Biochemist: An aspartate stands out on a short loop between the helices of our target, a tail assembly chaperone, offering a partner both its charge and its backbone. The binder is a 93-residue minibinder.

The target sequence is: MNQREQSWALITLYKRLYKKRYGIDSTMNSYSAQWNFQAILKLKDLSYQQLRDVIEYYFTCDANGHSIDTFFNKYMELNRMRLDLIRDAEKRKQIMAETAERVRRMEERANNSGEAN

The starting binder is: DKISKEEAISLIKDIIKRYESLSSSFSLDRDEEEIEKGREEIRKELEGLKEKNEEIYEVFKEPIERLLAHPYNKEYRKQYMKDIKRLLKRLKR

Here is the predicted structure of the unmutated complex.
Amino acid sequence: MNQREQSWALITLYKRLYKKRYGIDSTMNSYSAQWNFQAILKLKDLSYQQLRDVIEYYFTCDANGHSIDTFFNKYMELNRMRLDLIRDAEKRKQIMAETAERVRRMEERANNSGEAN
Amino acid sequence: DKISKEEAISLIKDIIKRYESLSSSFSLDRDEEEIEKGREEIRKELEGLKEKNEEIYEVFKEPIERLLAHPYNKEYRKQYMKDIKRLLKRLKR
């Protein structure tokens, strides 16, 4: 798929997620959006797959209307946030285990303070 | 100046309740400085606990920092909030 075809596929993805989220069609300018996506791909700021992932991530974020303009203003930050969230989610089990161990040691100290000799 | 475990737990509950309320208005379209100010207030309250009950502070320091790290993702906040509430429930015993 060339960059023009990729740009239209990204627009299609955005429109589908927008309609899923809001129940109505987006009023975005597809012409402008297509040029913006091509520019991102040409400069290699993000790959096609990264852009798909960031669009999907964008719709998991708290936003007022999820406009395409906000996406184009923030896509690099959204990608950084997406990657940070993935790393944090992978570490969640470890963090909770370490926290649980701190609580266990607190409980153990409370029990041991009752020990007499 | 030191406080009991029960008082420290109450402060943590107040902190997370305040953040839950505050974060309900967070949005990518809102003023980032306003969001950061709210997150920093929560951090200051948490740091204030360190002097009062270091043991409880050390339990909640990391979970709360992780809760604060992603202000724009409701699903992430729900996961860490649930974990924090579970820790609070365990410590009551």

How do they meet?

Structural biologist: Every structure and outcome here is a computed prediction, with nothing measured at the bench. That aspartate is target Asp62. It forms backbone hydrogen bonds with binder Leu28 and Tyr72, and a salt bridge with binder Arg77. Farther along, the binder's third and fourth helices lie against a helical stretch of the target, from about Met81 to Arg109.

Biochemist: What comes of changing the binder with Ser27→Thr in a loop and Lys74→Arg in helix 4?

Structural biologist: Computed binding goes up, making this variant the incumbent, the design that further changes build on. Both old residues only graze the target. Thr27, with its extra methyl, rests against target Asp62 and Ala63, while Arg74 makes a salt bridge to Asp62. Either could be responsible.

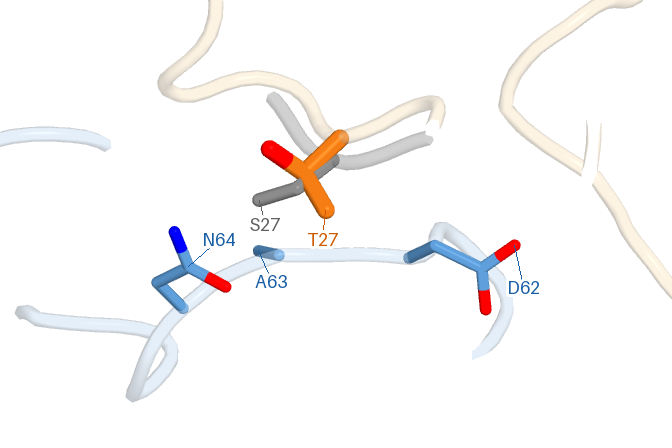
Ser27→Thr beside target Asp62, Ala63 and Asn64, with the old side chain gray, the new one orange and target residues blue. Here and below, any dashes link polar atoms that lie close in one sampled model; the text goes by what most predictions agree on, which may be fewer bonds.

Biochemist: And Leu28→Val in that loop, with Glu62→Lys in helix 3?

Structural biologist: Computed binding goes down. Val28 keeps leucine's contacts, including target Tyr58 and Leu78, and adds target Thr70 and Lys74. Binder Lys62 stays against target Ile95 and gains a salt bridge to Glu98. These added contacts leave the decline unexplained.

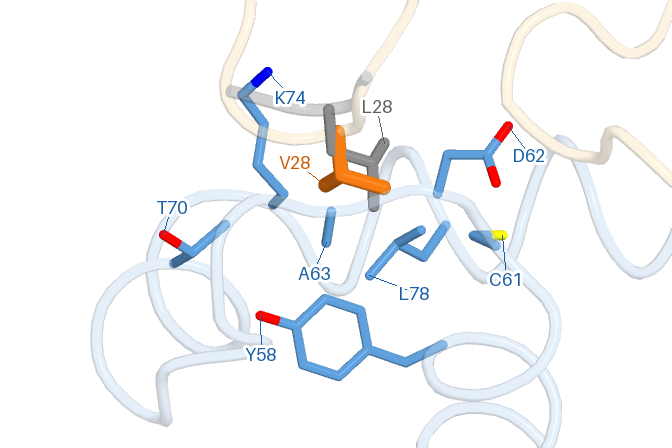
Leu28→Val among target Tyr58, Cys61, Asp62, Lys74 and Leu78.

Biochemist: What about Phe26→Asn in the loop, with Arg74→Gln?

Structural biologist: Computed binding goes down. Position 26 only brushes target Asp62 either way, but neutral Gln74 gives up the salt bridge to it. That loss may contribute, although removing the aromatic ring could also matter.

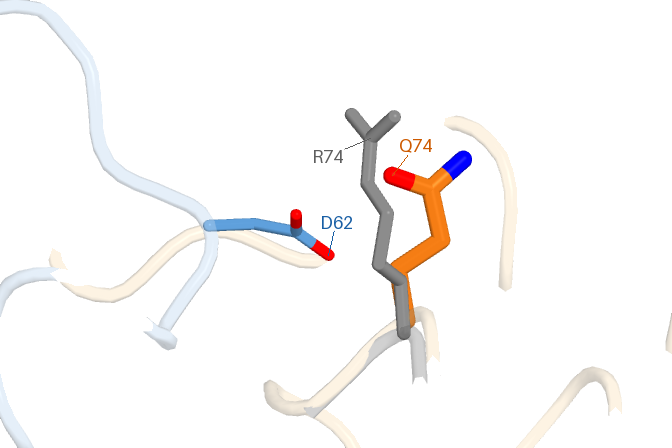
Arg74→Gln next to target Asp62.

Biochemist: Suppose we take Glu32→Gly in helix 2 and Glu55→Leu in helix 3.

Structural biologist: Then computed binding goes down. Gly32 removes a like charge near target Glu77, while Leu55 still touches target Met106 but cannot pair with Arg109. The missing salt bridge, or glycine's tendency to loosen helices, may outweigh the relief.

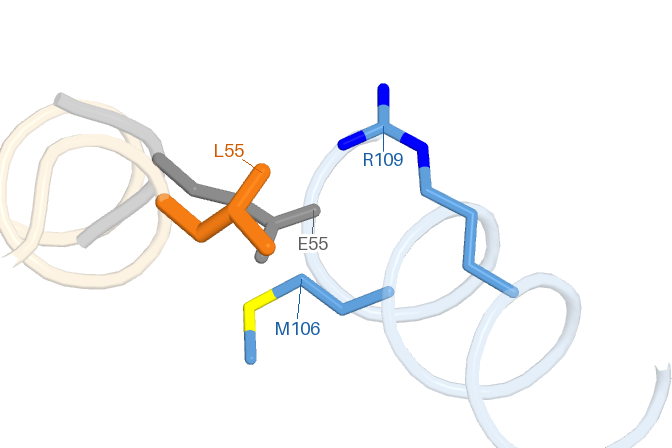
Glu55→Leu with target Met106 and Arg109.

Biochemist: How do Val59→Ile in helix 3 and His70→Tyr in the following loop fare?

Structural biologist: Computed binding goes down sharply. Ile59 extends valine's contact with target Val103 to Arg102 and Met106. Tyr70 stays against target Asp84 and Leu85, but trades histidine's hydrogen bond to Asp88 for one to the Asp84 backbone. That trade may be costly, though neither change is isolated.

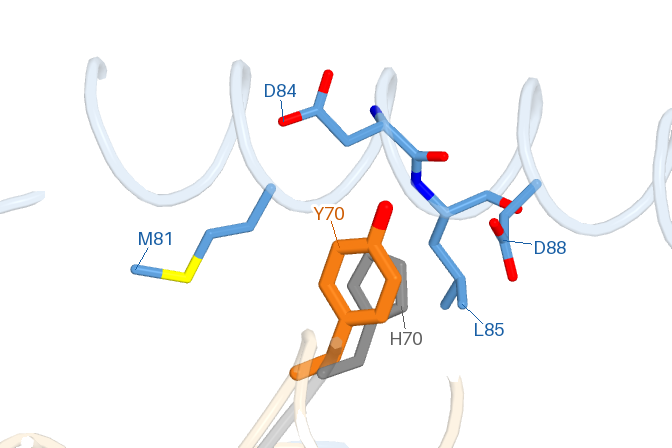
His70→Tyr near target Met81, Asp84, Leu85 and Asp88.

Biochemist: And Glu32→Asp with His70→Lys?

Structural biologist: Computed binding again goes down a long way. Asp32 no longer sits close to target Glu77. Lys70 retains target Asp84 but loses Leu85 and the hydrogen bond to Asp88, so a positive charge near these acids seems insufficient to replace histidine.

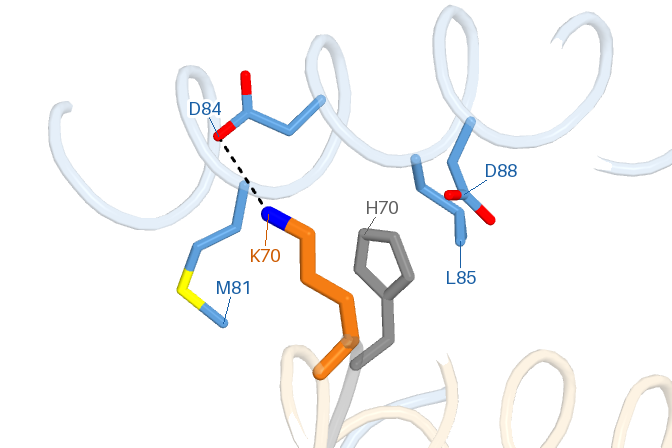
His70→Lys alongside target Asp84, Leu85 and Asp88.

Biochemist: What happens with Glu62→Asp and, in helix 4, Arg77→Tyr?

Structural biologist: Computed binding goes down. The shorter acid leaves target Ile95 and sits near the like charge of Glu98. Tyr77 loses arginine's salt bridge to target Asp62 and finds no lasting partner. Both are plausible costs.

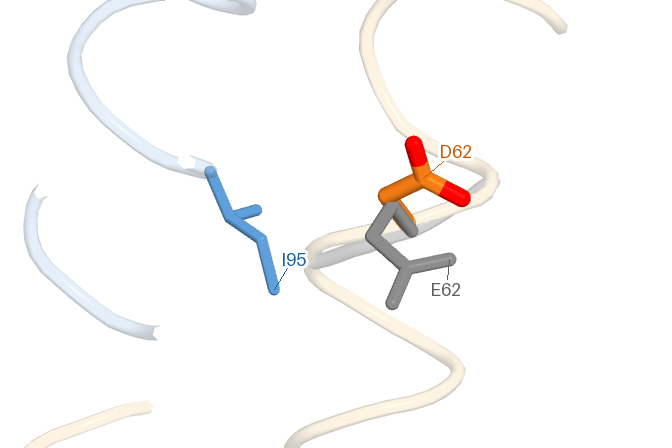
Glu62→Asp beside target Ile95.

Biochemist: How about the loop changes Phe26→Lys and Asp29→Gln?

Structural biologist: Computed binding goes down steeply. Lys26, like phenylalanine, hardly meets the target. Gln29 preserves the hydrogen bond to the backbone of target Asn64 and picks up Ala63, which binder Thr27 loses. Such modest shifts don't account for so large a fall.

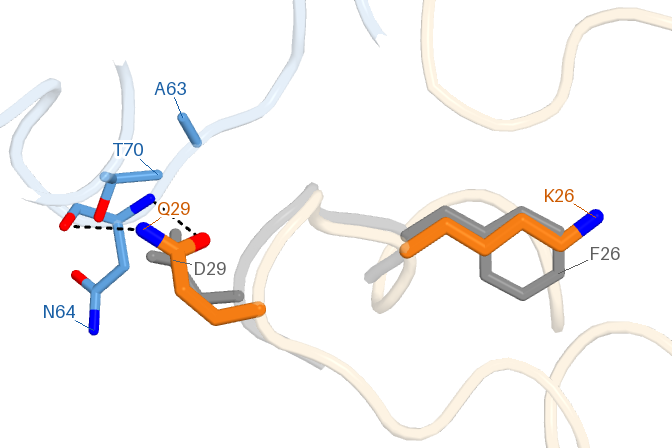
Asp29→Gln and Phe26→Lys, with target Ala63, Asn64 and Thr70.

Biochemist: What of Pro63→Gln in helix 3, together with His70→Phe?

Structural biologist: With those, computed binding goes down. Proline rests on target Thr99, whereas glutamine only skims it. Phe70 lies against target Asp84, Leu85 and Asp88, but its ring cannot supply histidine's hydrogen bond, again suggesting that this bond is useful.

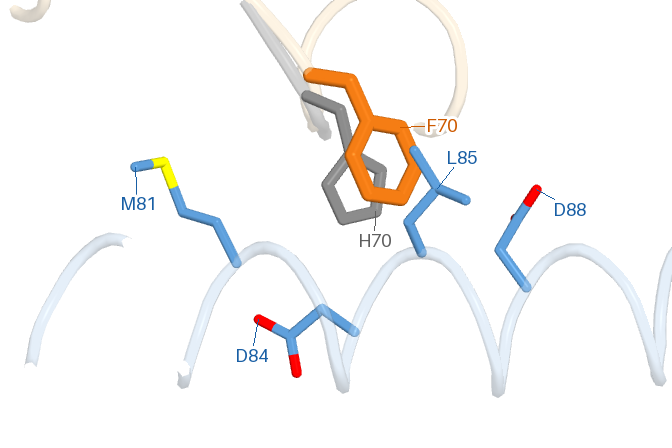
His70→Phe near target Asp84, Leu85 and Asp88.

Biochemist: And Arg66→Lys in helix 3 with Arg90→Tyr in helix 4?

Structural biologist: Computed binding holds about level, so the incumbent stays. Lys66 preserves the salt bridge to target Asp88 and the contact with Ile95. Tyr90 still touches target Val103 and replaces a salt bridge to Glu107 with a hydrogen bond. Each seems to cover much of arginine's job.

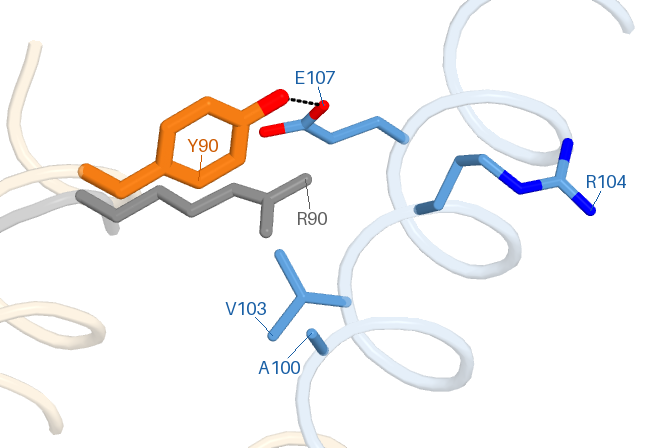
Arg90→Tyr with target Ala100, Val103, Arg104 and Glu107.

Biochemist: What do Tyr72→Val in the loop and Leu87→Phe in helix 4 do?

Structural biologist: Computed binding goes up, and both changes enter the incumbent. Leu87 touches target Met96 and Thr99; the larger phenylalanine also reaches Ala100 and Val103. Val72 keeps the backbone bond to target Asp62 while losing Met81, and binder Arg74 loses its salt bridge in this model. Fuller coverage of a largely nonpolar patch is an appealing explanation, but valine may share the credit.

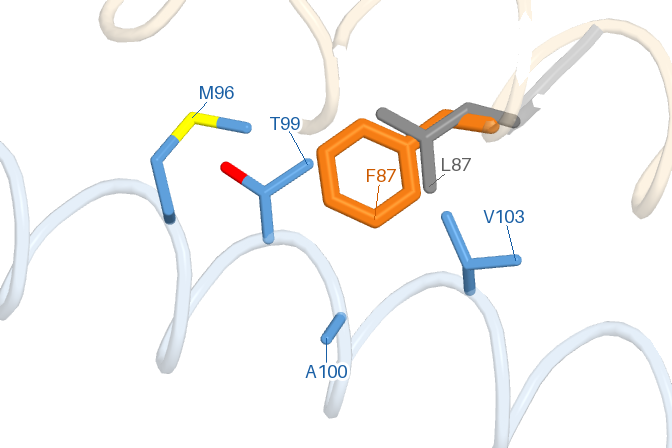
Leu87→Phe against target Met96, Thr99, Ala100 and Val103.

Biochemist: How does Asp29→Glu do, with Asp83→Asn in helix 4?

Structural biologist: Computed binding goes up, and this variant becomes the incumbent. The longer Glu29 keeps its charge and its bond to the backbone of target Asn64, while adding contact with Ala63. Asn83 sheds a charge and stays against target Met96. Reach alone is unlikely to explain it, since Gln29 also touches Ala63; the retained acid, or neutrality at 83, may matter.

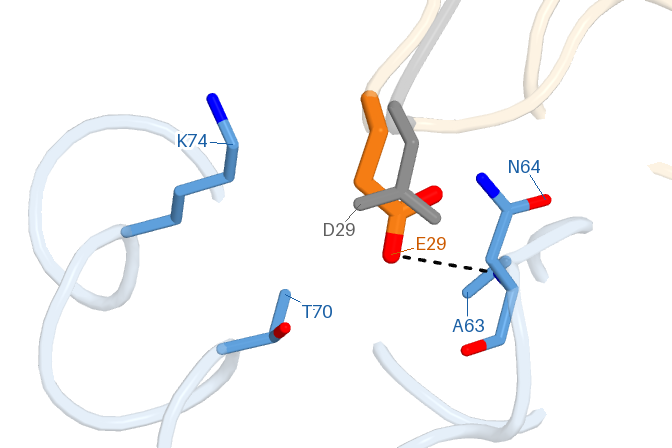
Asp29→Glu near target Ala63, Asn64, Thr70 and Lys74.

Biochemist: And Lys5→Ile in helix 1, with Glu55→Asp?

Structural biologist: Computed binding is essentially unchanged, and neither is kept. Ile5 touches target Met106 as lysine does. Asp55 loses Met106 but holds the salt bridge to target Arg109. Set beside the Leu55 variant, this suggests that charge matters more than packing here.

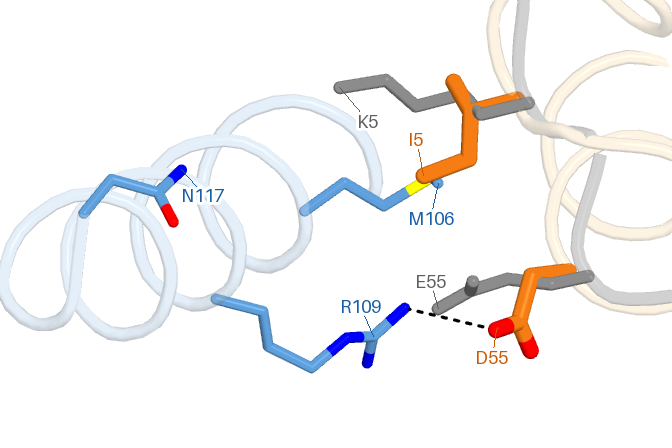
Glu55→Asp and Lys5→Ile, with target Met106, Arg109 and Asn117.

Biochemist: What follows from Glu29→Asn and Glu62→Val?

Structural biologist: Computed binding goes down markedly. Asn29 still bonds to the backbone of target Asn64 but loses Ala63, while Val62 remains on target Ile95. Binder Leu28 also shifts its contacts. Both changes remove a negative charge, which may matter, though the contacts give no clear cause.

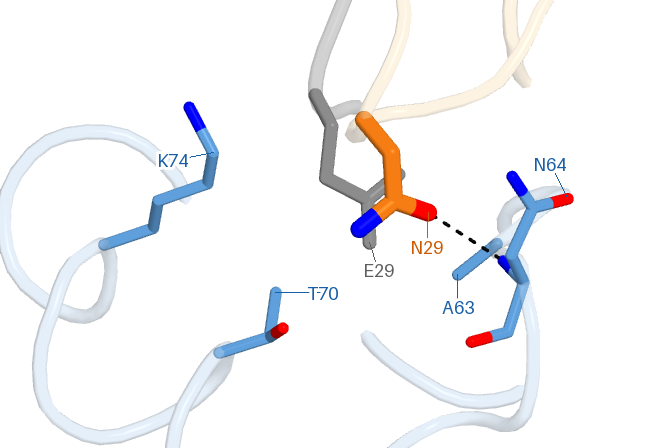
Glu29→Asn beside target Ala63, Asn64, Thr70 and Lys74.

Biochemist: What if His70→Tyr comes with Arg66→Gln?

Structural biologist: Computed binding stays about the same, as does the incumbent. Gln66 keeps target Ile95, losing both the salt bridge to Asp88 and the like-charge contact with Lys91, effects that may offset. This time Tyr70 preserves the hydrogen bond to target Asp88 and also bonds to the backbones of Asp84 and Leu85. That fits a role for the Asp88 bond, although the surrounding binder differs too.

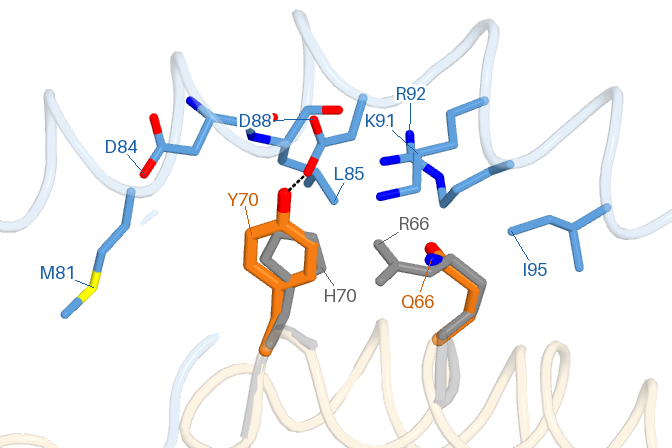
His70→Tyr and Arg66→Gln along target Asp84, Leu85, Asp88, Lys91 and Ile95.

Biochemist: How about Val59→His, with Arg93→Tyr at the binder's tail?

Structural biologist: Computed binding goes down. Position 93 has no stable contact before or after. His59 loses valine's contact with target Arg102, and binder Lys5, Glu55 and Ile56 all come away from target Met106. The polar ring probably fits poorly at this end of the interface.

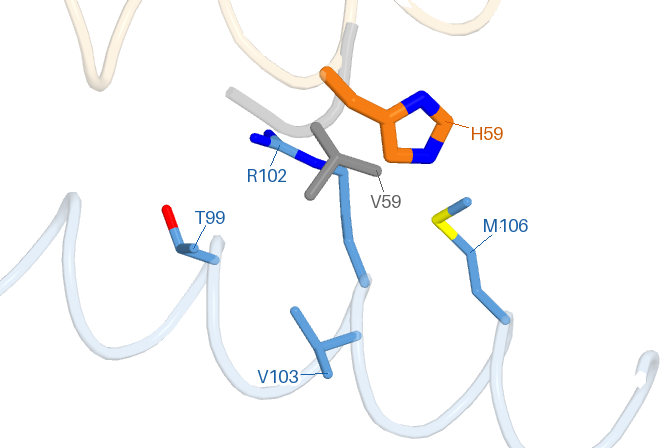
Val59→His near target Thr99, Arg102, Val103 and Met106.

Biochemist: And Leu28→Lys with Arg90→Met?

Structural biologist: Computed binding goes down heavily. Leu28 nestles among target Tyr58, Lys74, Leu78 and Met81 and bonds to the Asp62 backbone; lysine keeps none of this, plausibly because a charge suits that greasy pocket poorly. Met90 retains target Val103 but loses the salt bridge to Glu107, which may add to the cost.

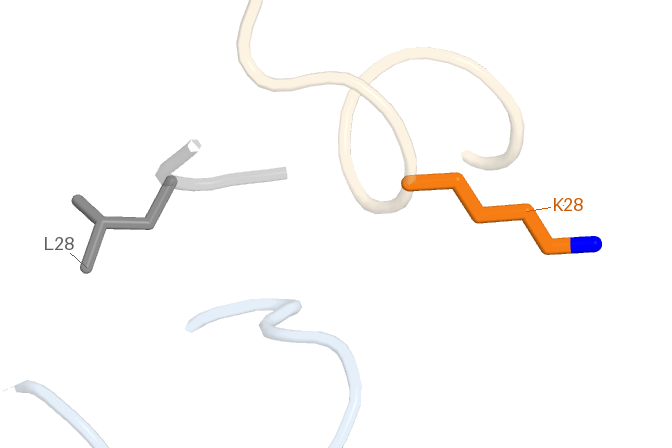
Leu28→Lys, with the old binder laid onto the new pose and no target residue near enough to draw.

Biochemist: Which design comes out best overall?

Structural biologist: The incumbent carrying Ser27→Thr, Asp29→Glu, Tyr72→Val, Lys74→Arg, Asp83→Asn and Leu87→Phe. Its computed binding is far above the starting design's, and its interface is confidently predicted. In this model, binder Arg74 again pairs with target Asp62, and binder Val72 touches target Met81.

Its sequence is: DKISKEEAISLIKDIIKRYESLSSSFTLERDEEEIEKGREEIRKELEGLKEKNEEIYEVFKEPIERLLAHPVNREYRKQYMKNIKRFLKRLKR

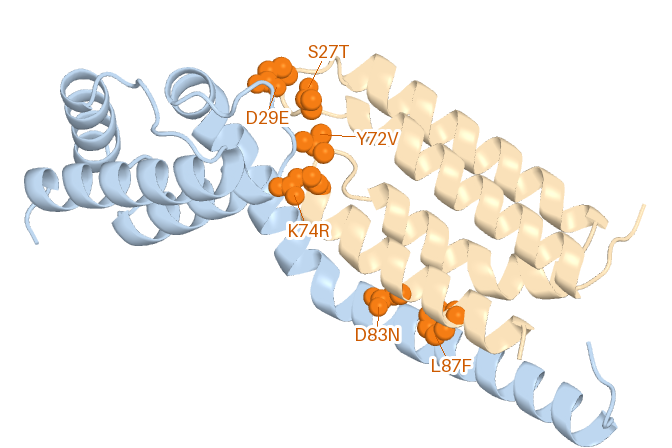
The whole final complex, with the target pale blue, the binder pale orange and side chains that differ from the start as orange spheres.

Biochemist: So what does this target want from a binder?

Structural biologist: The changes come in pairs, so individual preferences are inferences. Around target Asp62, the predictions favor backbone hydrogen bonds from binder positions 28 and 72, with arginines at 74 and 77 to meet its charge. They favor leucine at binder position 28 for the neighboring pocket, flanked by threonine at 27 and glutamate at 29. A small valine suffices at 72.

Along the target's helical stretch, they favor a ring at binder position 70 that hydrogen-bonds to target Asp88, most dependably histidine, and phenylalanine at binder position 87 over the patch from target Met96 to Val103. At the far end, they favor a compact valine at binder position 59, an acid at 55 for target Arg109, and a side chain at 90 that can bond to target Glu107.

They disfavor variants that put a charge in the Leu28 pocket, enlarge binder Val59 or give up position 70's bond to target Asp88. Variants replacing binder Phe26 or Glu62 also consistently lower computed binding, so a residue with little visible contact should not be assumed free to change.